The binder covers a largely hydrophobic surface on a DUF4442 domain-containing protein from Sphingobacterium. Helices there display aromatic and aliphatic side chains, next to strands and loops that offer backbone groups and some positive charge.

Target: MRYSPLALTWLLRVYPPFLFQGIWVKKISPGFKGAEVKIYKTLFNINTNKTLFGGTIFAAADPIFPILLDQYLQMTGFKKTVAWLKSSTIEFKKPGKTSLSYKVELPDQLLSECTEAIRSRGKIVKNFSLEIKDRYDELCAVVRCETYIRDLNFTFPPRNREAGQ

Starting binder, a 68-residue minibinder: SEERKRMKKAAENMLRSVERSKKAFLKEANEAARSGKITPEEAEHYRGKLEAFRVVEEMLRKEIKELD

All structures and outcomes here are computed, not measured in an assay. Each trial alters the parent, the best design so far, and its swaps carry forward only if they improve on it.

## Trial 1: E51W

The binder with E51W is predicted to bind far less avidly than the parent. Glu51, on binder helix 2, lies against target Trp10. The variant cannot be placed reliably, perhaps because a second indole does not fit there.

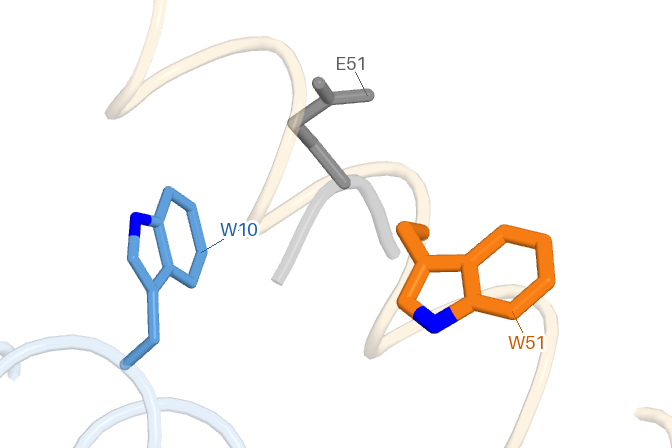
E51W beside target Trp10, with the old side chain gray, the new one orange and the target blue. Here and below, any dashes link polar atoms that lie close in one sampled model; a bond that most other predictions lack is treated as absent in the text.

## Trial 2: S21L/E51I

S21L/E51I greatly loosens the predicted hold. Binder Ser21, on helix 1, grazes target Pro16, Leu19 and Phe20, while Glu51 meets Trp10. Greasier side chains might seem suited to these neighbors, yet no dependable complex emerges, and neither swap is isolated.

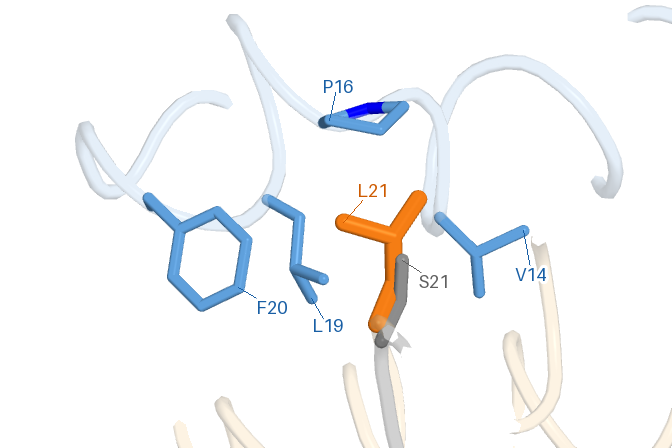
S21L overlaid on the parent's pose, near target Val14, Pro16, Leu19 and Phe20.

## Trial 3: L60Y

Computed binding strength for L60Y is far below the parent's. Binder Leu60, on helix 2, has no consistent target partner, so contacts do not explain why the pose becomes uncertain.

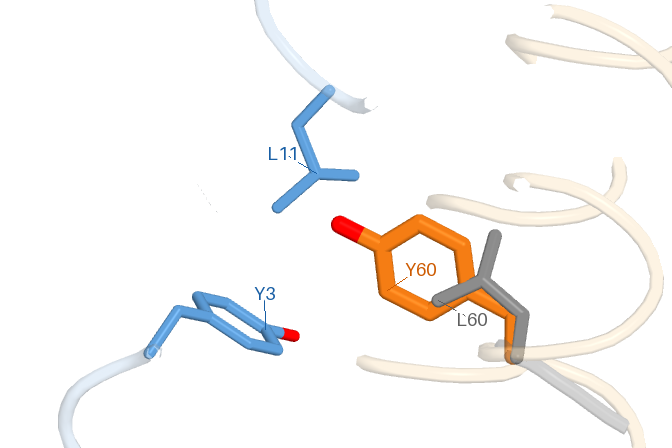
L60Y overlaid on the parent's pose, near target Tyr3 and Leu11.

## Trial 4: A52R

The A52R binder is expected to bind much less avidly. Binder Ala52 nestles against target Trp10 and Arg13. Arginine brings bulk and a like charge beside Arg13, and either could explain the unresolved pose.

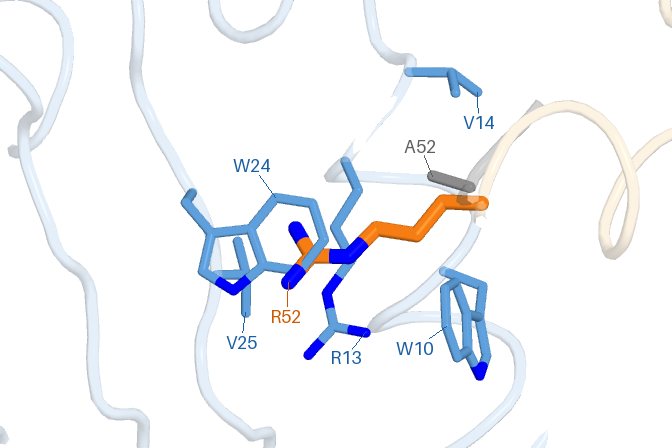
A52R overlaid on the parent's pose, near target Trp10, Arg13 and Trp24.

## Trial 5: A52G/F53K

With A52G/F53K, the modelled hold is far looser. Glycine removes the methyl facing target Trp10 and Arg13 and can weaken a helix. Lysine puts charge where binder Phe53 covers target Val14 and Leu19. Either may leave the binder without a clear seat.

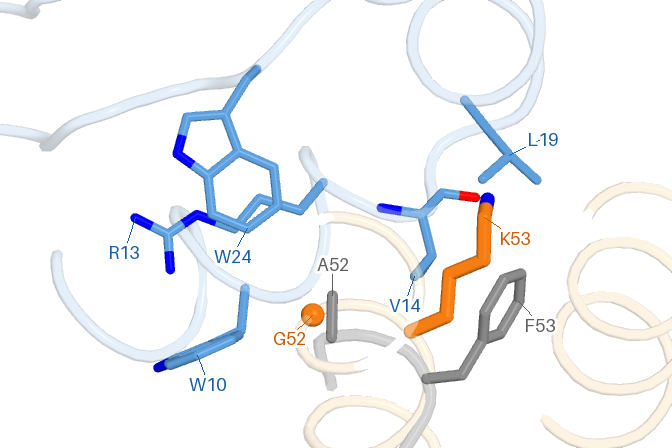
A52G/F53K overlaid on the parent's pose, near target Trp10, Arg13, Val14 and Leu19.

## Trial 6: E41Q/F53Y

Predicted affinity for E41Q/F53Y falls sharply. Binder Glu41, on helix 2, forms salt bridges with target Lys38 and Arg135, hydrogen-bonds to Ser99 and touches Tyr40. Glutamine lacks its charge, while tyrosine adds a hydroxyl near nonpolar Val14 and Leu19. No firm pose remains.

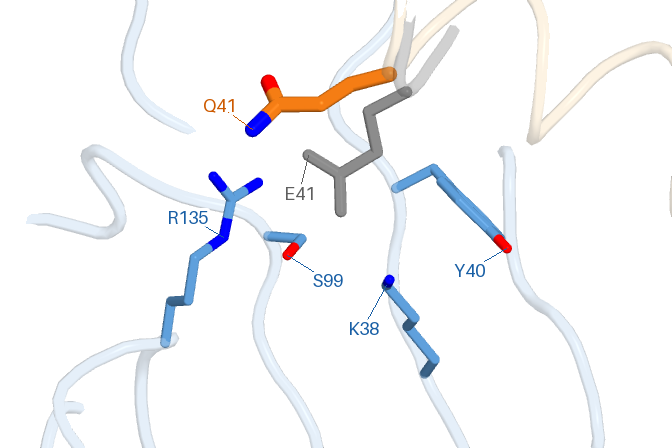
E41Q overlaid on the parent's pose, near target Lys38, Tyr40, Ser99 and Arg135.

## Trial 7: E42M/H45K

The E42M/H45K binder is predicted to bind far less avidly. Binder Glu42 rests on target Thr42 and hydrogen-bonds to the Leu43 backbone, a bond methionine is poorly equipped to keep. Lysine brings charge where binder His45 meets target Gly22, Tyr40 and Thr42. The variant's placement is uncertain.

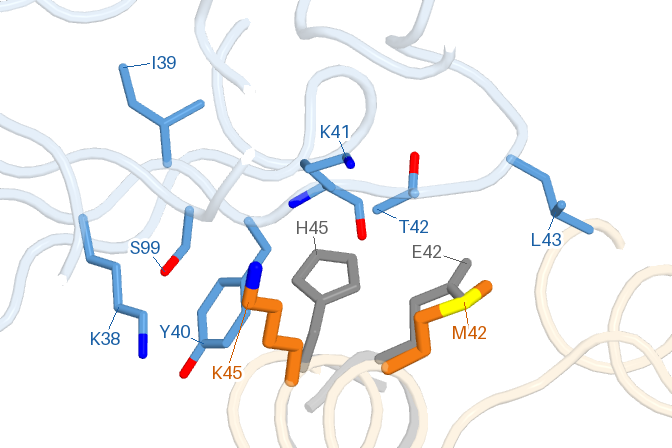
E42M/H45K overlaid on the parent's pose, near target Tyr40, Thr42 and Leu43.

## Trial 8: E28Q/E63N

E28Q/E63N makes the computed hold much looser. Binder Glu28, on helix 1, leans on target Phe44, and Glu63, on helix 2, skims Tyr3. Both acids become neutral amides, and these modest contacts do not explain the loss of a reliable pose.

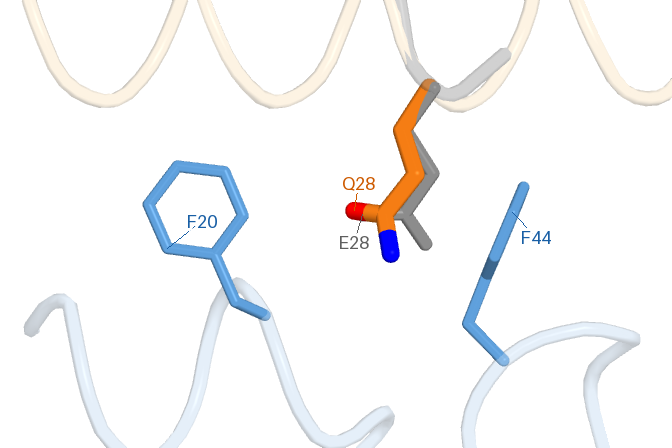
E28Q overlaid on the parent's pose, near target Phe20 and Phe44.

## Trial 9: F25T/M59Q

Modelled binding strength for F25T/M59Q is far lower. Binder Phe25 contacts target Leu19, and Met59 contacts Ala7 and Leu11. Polar replacements plausibly weaken the hydrophobic cover from both helices, and no clear arrangement emerges.

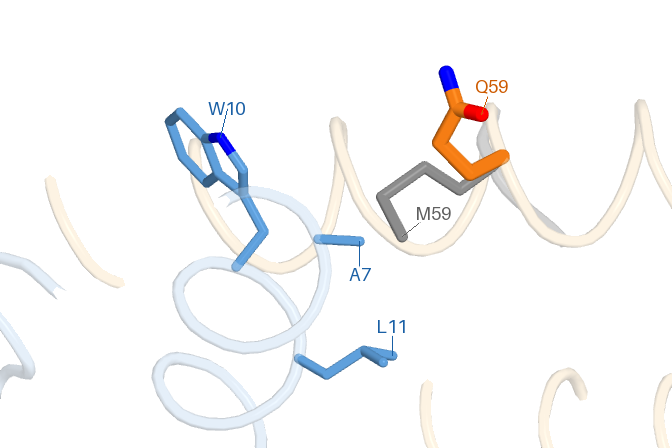
M59Q overlaid on the parent's pose, near target Ala7, Trp10 and Leu11.

## Trial 10: E41L/F53L

The E41L/F53L binder is expected to bind far less avidly. Leucine cannot make binder Glu41's salt bridges, and it offers target Val14 and Leu19 less surface than Phe53 does. The pose is undetermined, and either swap could be responsible.

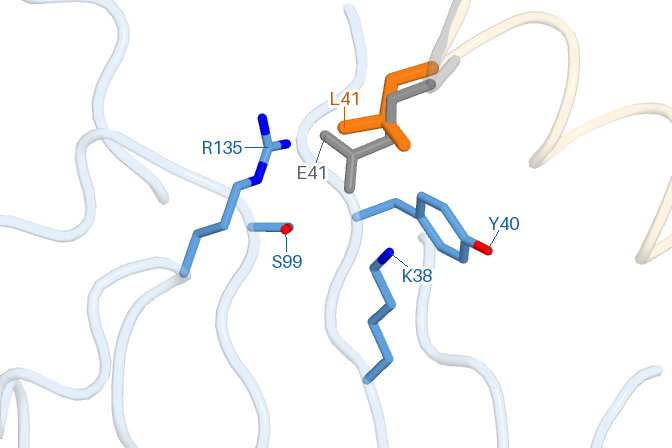
E41L overlaid on the parent's pose, near target Lys38, Tyr40, Ser99 and Arg135.

## Trial 11: E42F/F53Y

E42F/F53Y loosens the predicted hold greatly. Phenylalanine cannot reproduce binder Glu42's hydrogen bond to the target Leu43 backbone, and Tyr53 again brings a hydroxyl toward nonpolar neighbors. With no trustworthy pose, their separate effects are unknown.

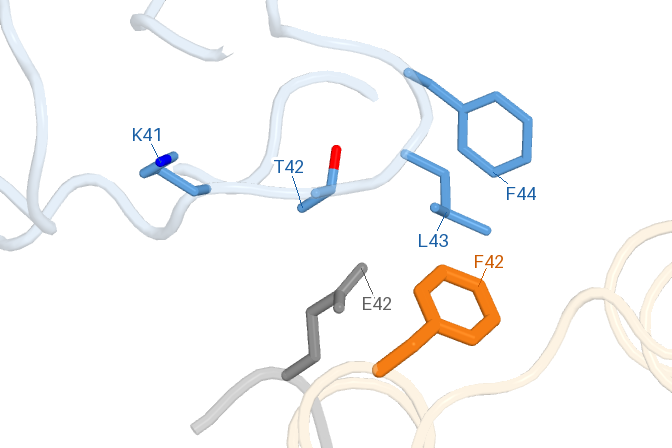
E42F near target Lys41, Thr42, Leu43 and Phe44.

## Trial 12: F25L/A32Y

Computed affinity for F25L/A32Y is lower than the parent's. On binder helix 1, Tyr32 presses on target Leu43, which alanine only brushes. However, Leu25 gives up phenylalanine's contact with Leu19 and merely grazes Phe20.

Binder Lys49 gains a hydrogen bond to the Leu19 backbone, but Glu41, Glu44 and His45 lose target Ser99, Tyr40 and Gly22, respectively. The losses appear to outweigh the gains.

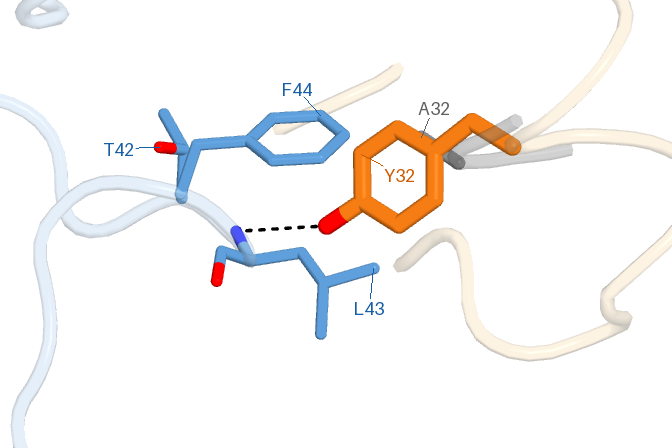
A32Y near target Thr42, Leu43 and Phe44.

## Trial 13: H45L

The H45L binder is predicted to bind far more avidly, and it becomes the parent. On binder helix 2, leucine keeps histidine's contacts with target Gly22 and Tyr40 and trades Thr42 for Trp24. A nonpolar side chain probably suits this aromatic-lined spot better than a polar imidazole. The gain comes even though binder Glu44 no longer rests on Tyr40.

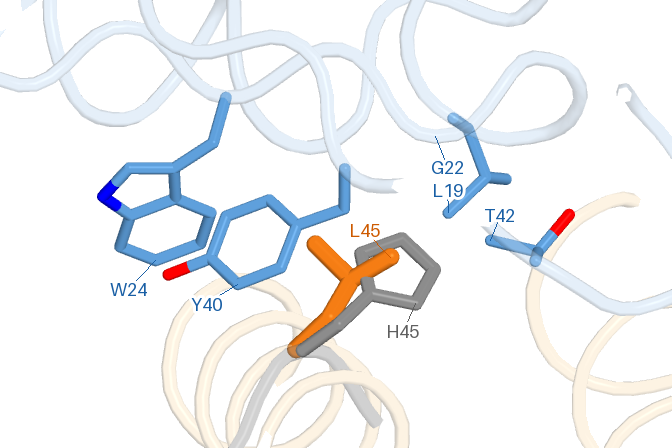
H45L among target Leu19, Gly22, Trp24, Tyr40 and Thr42.

## Trial 14: K37R/L45I

With K37R/L45I, the modelled hold is much looser, though both swaps are conservative. Lys37, in the binder's loop, lies on target Leu43. Isoleucine branches nearer the backbone than leucine and may fit poorly among target Gly22, Trp24 and Tyr40. The pose is uncertain, and arginine could also be responsible.

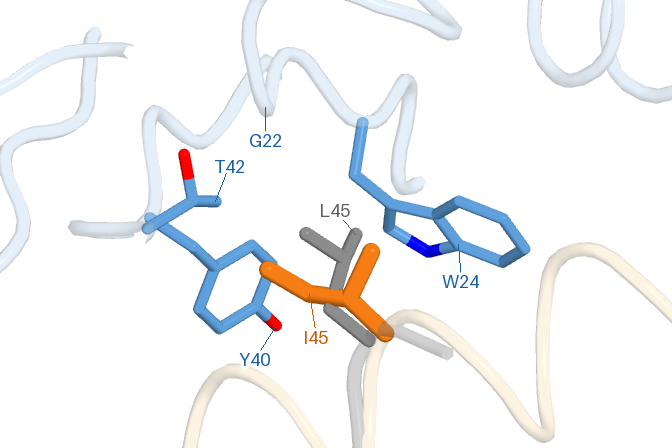
L45I near target Gly22, Trp24, Tyr40 and Thr42.

## Trial 15: S21W

Predicted binding strength for S21W is below the parent's. Binder Trp21 makes real contact with target Pro16, which serine only skims, but binder Met59 loses target Leu11. The large ring may nudge the binder out of position.

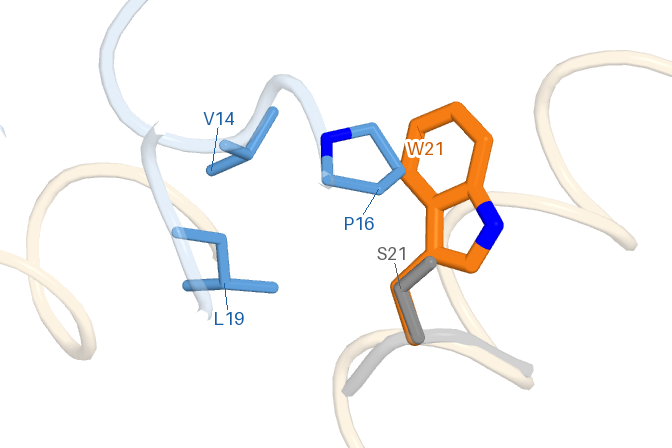
S21W near target Val14, Pro16 and Leu19.

## Trial 16: V55A/E63K

The V55A/E63K binder is expected to bind much less avidly. Binder Ala55 still reaches target Trp10, with less surface than valine. Glu63 touches target Met1 in this parent, whereas Lys63 finds no steady partner. Reduced packing and the charge reversal could each contribute.

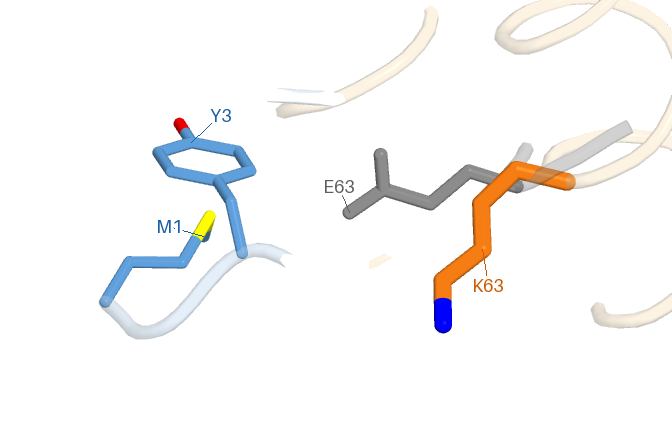
E63K near target Met1 and Tyr3.

## Trial 17: A11Y/E28F

A11Y/E28F tightens the predicted hold, and both helix 1 swaps join H45L in the parent. Binder Tyr11 reaches target Met1, where alanine has no lasting contact. Phe28 keeps glutamate's contact with target Phe44 and adds Phe20, plausibly a better match for these rings than an acid.

Binder Phe25 also gains Phe20, while Ala24 loses it and Glu44 loses a hydrogen bond to target Tyr40. Neither swap can be credited alone.

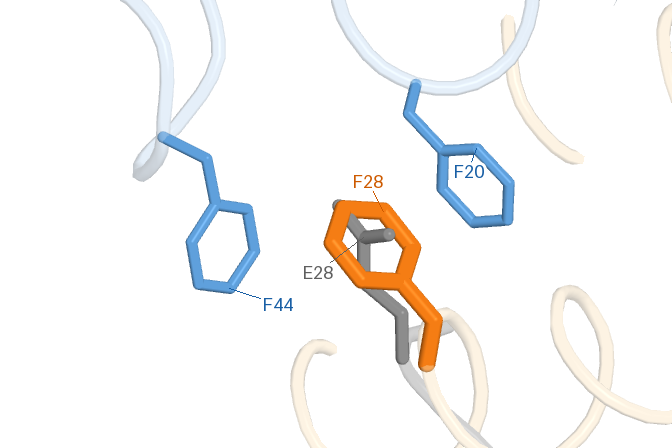
E28F beside target Phe20 and Phe44.

## Trial 18: M14L/F25V

Modelled affinity for M14L/F25V is lower. Binder Met14, on helix 1, brushes target Met1, Tyr3 and Leu11, whereas leucine brushes only Leu11. Val25 keeps Leu19 and Phe20 with a smaller side chain.

Binder Ser21 and Ala24 gain Phe20, and Glu44 forms a salt bridge with target Lys38. But Ala32 leaves target Phe44, and Lys37 and Ile38 leave Leu43, suggesting a costly shift away from that loop.

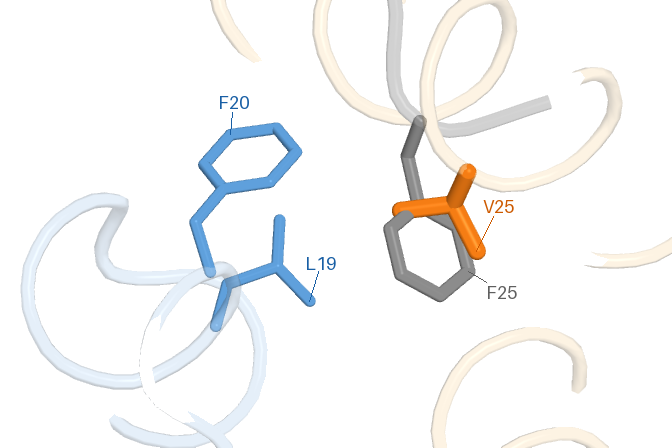
F25V beside target Leu19 and Phe20.

## Trial 19: F28M

The F28M binder is predicted to bind about as avidly as the parent, so Phe28 stays. Methionine preserves the contacts with target Phe20 and Phe44, and binder Ala24 regains Phe20. An aromatic ring seems dispensable here.

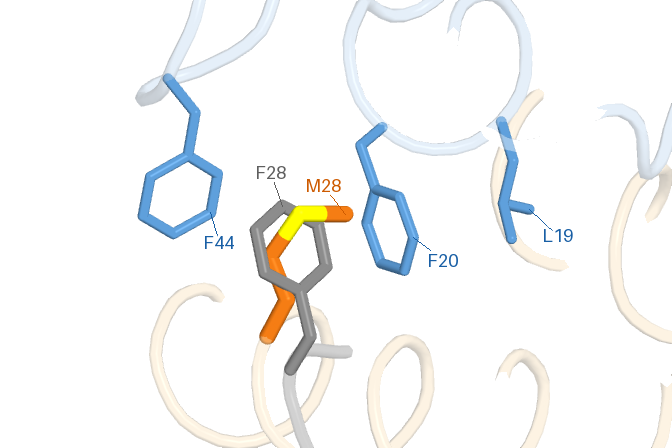
F28M near target Leu19, Phe20 and Phe44.

## The resulting design

The best design is A11Y/E28F/H45L, with a confidently modelled interface and far stronger predicted binding than the start.

Final binder: SEERKRMKKAYENMLRSVERSKKAFLKFANEAARSGKITPEEAELYRGKLEAFRVVEEMLRKEIKELD

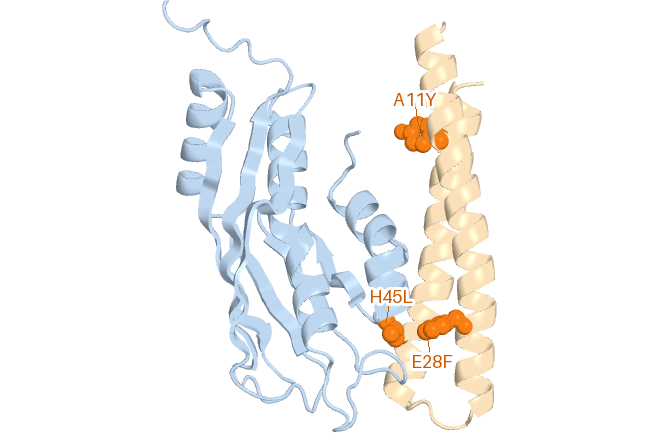
The final complex, with the target pale blue, the binder pale orange and the changed side chains as orange spheres.

## What this target wants

The predictions favor hydrophobic coverage held between polar anchors. The clearest preference is leucine at binder position 45, against target Gly22, Trp24 and Tyr40. Position 28 takes phenylalanine or methionine against target Phe20 and Phe44, in a design with Tyr11 reaching Met1.

Binder Phe25 and Phe53 cover the nonpolar patch of target Val14, Leu19 and Phe20. Binder Glu51, a small Ala52, Val55 and Val56 surround target Trp10, with Met59 on Ala7. The binder's loop residues Lys37 and Ile38 rest on target Leu43.

The polar anchors are binder Glu41, paired with target Lys38; Glu42, bonded to the Leu43 backbone; and Lys49, bonded to the backbones of Arg13, Phe18 and Ile23. Lys49 is never varied, so its importance is inferred from contacts.

The predictions disfavor tryptophan at binder positions 21 and 51, arginine at 52 and tyrosine at 60. Variants that replace Phe25, Glu41, Glu42 or Phe53, or carry V55A/E63K or K37R/L45I, also fare worse, though paired swaps leave the individual causes unresolved.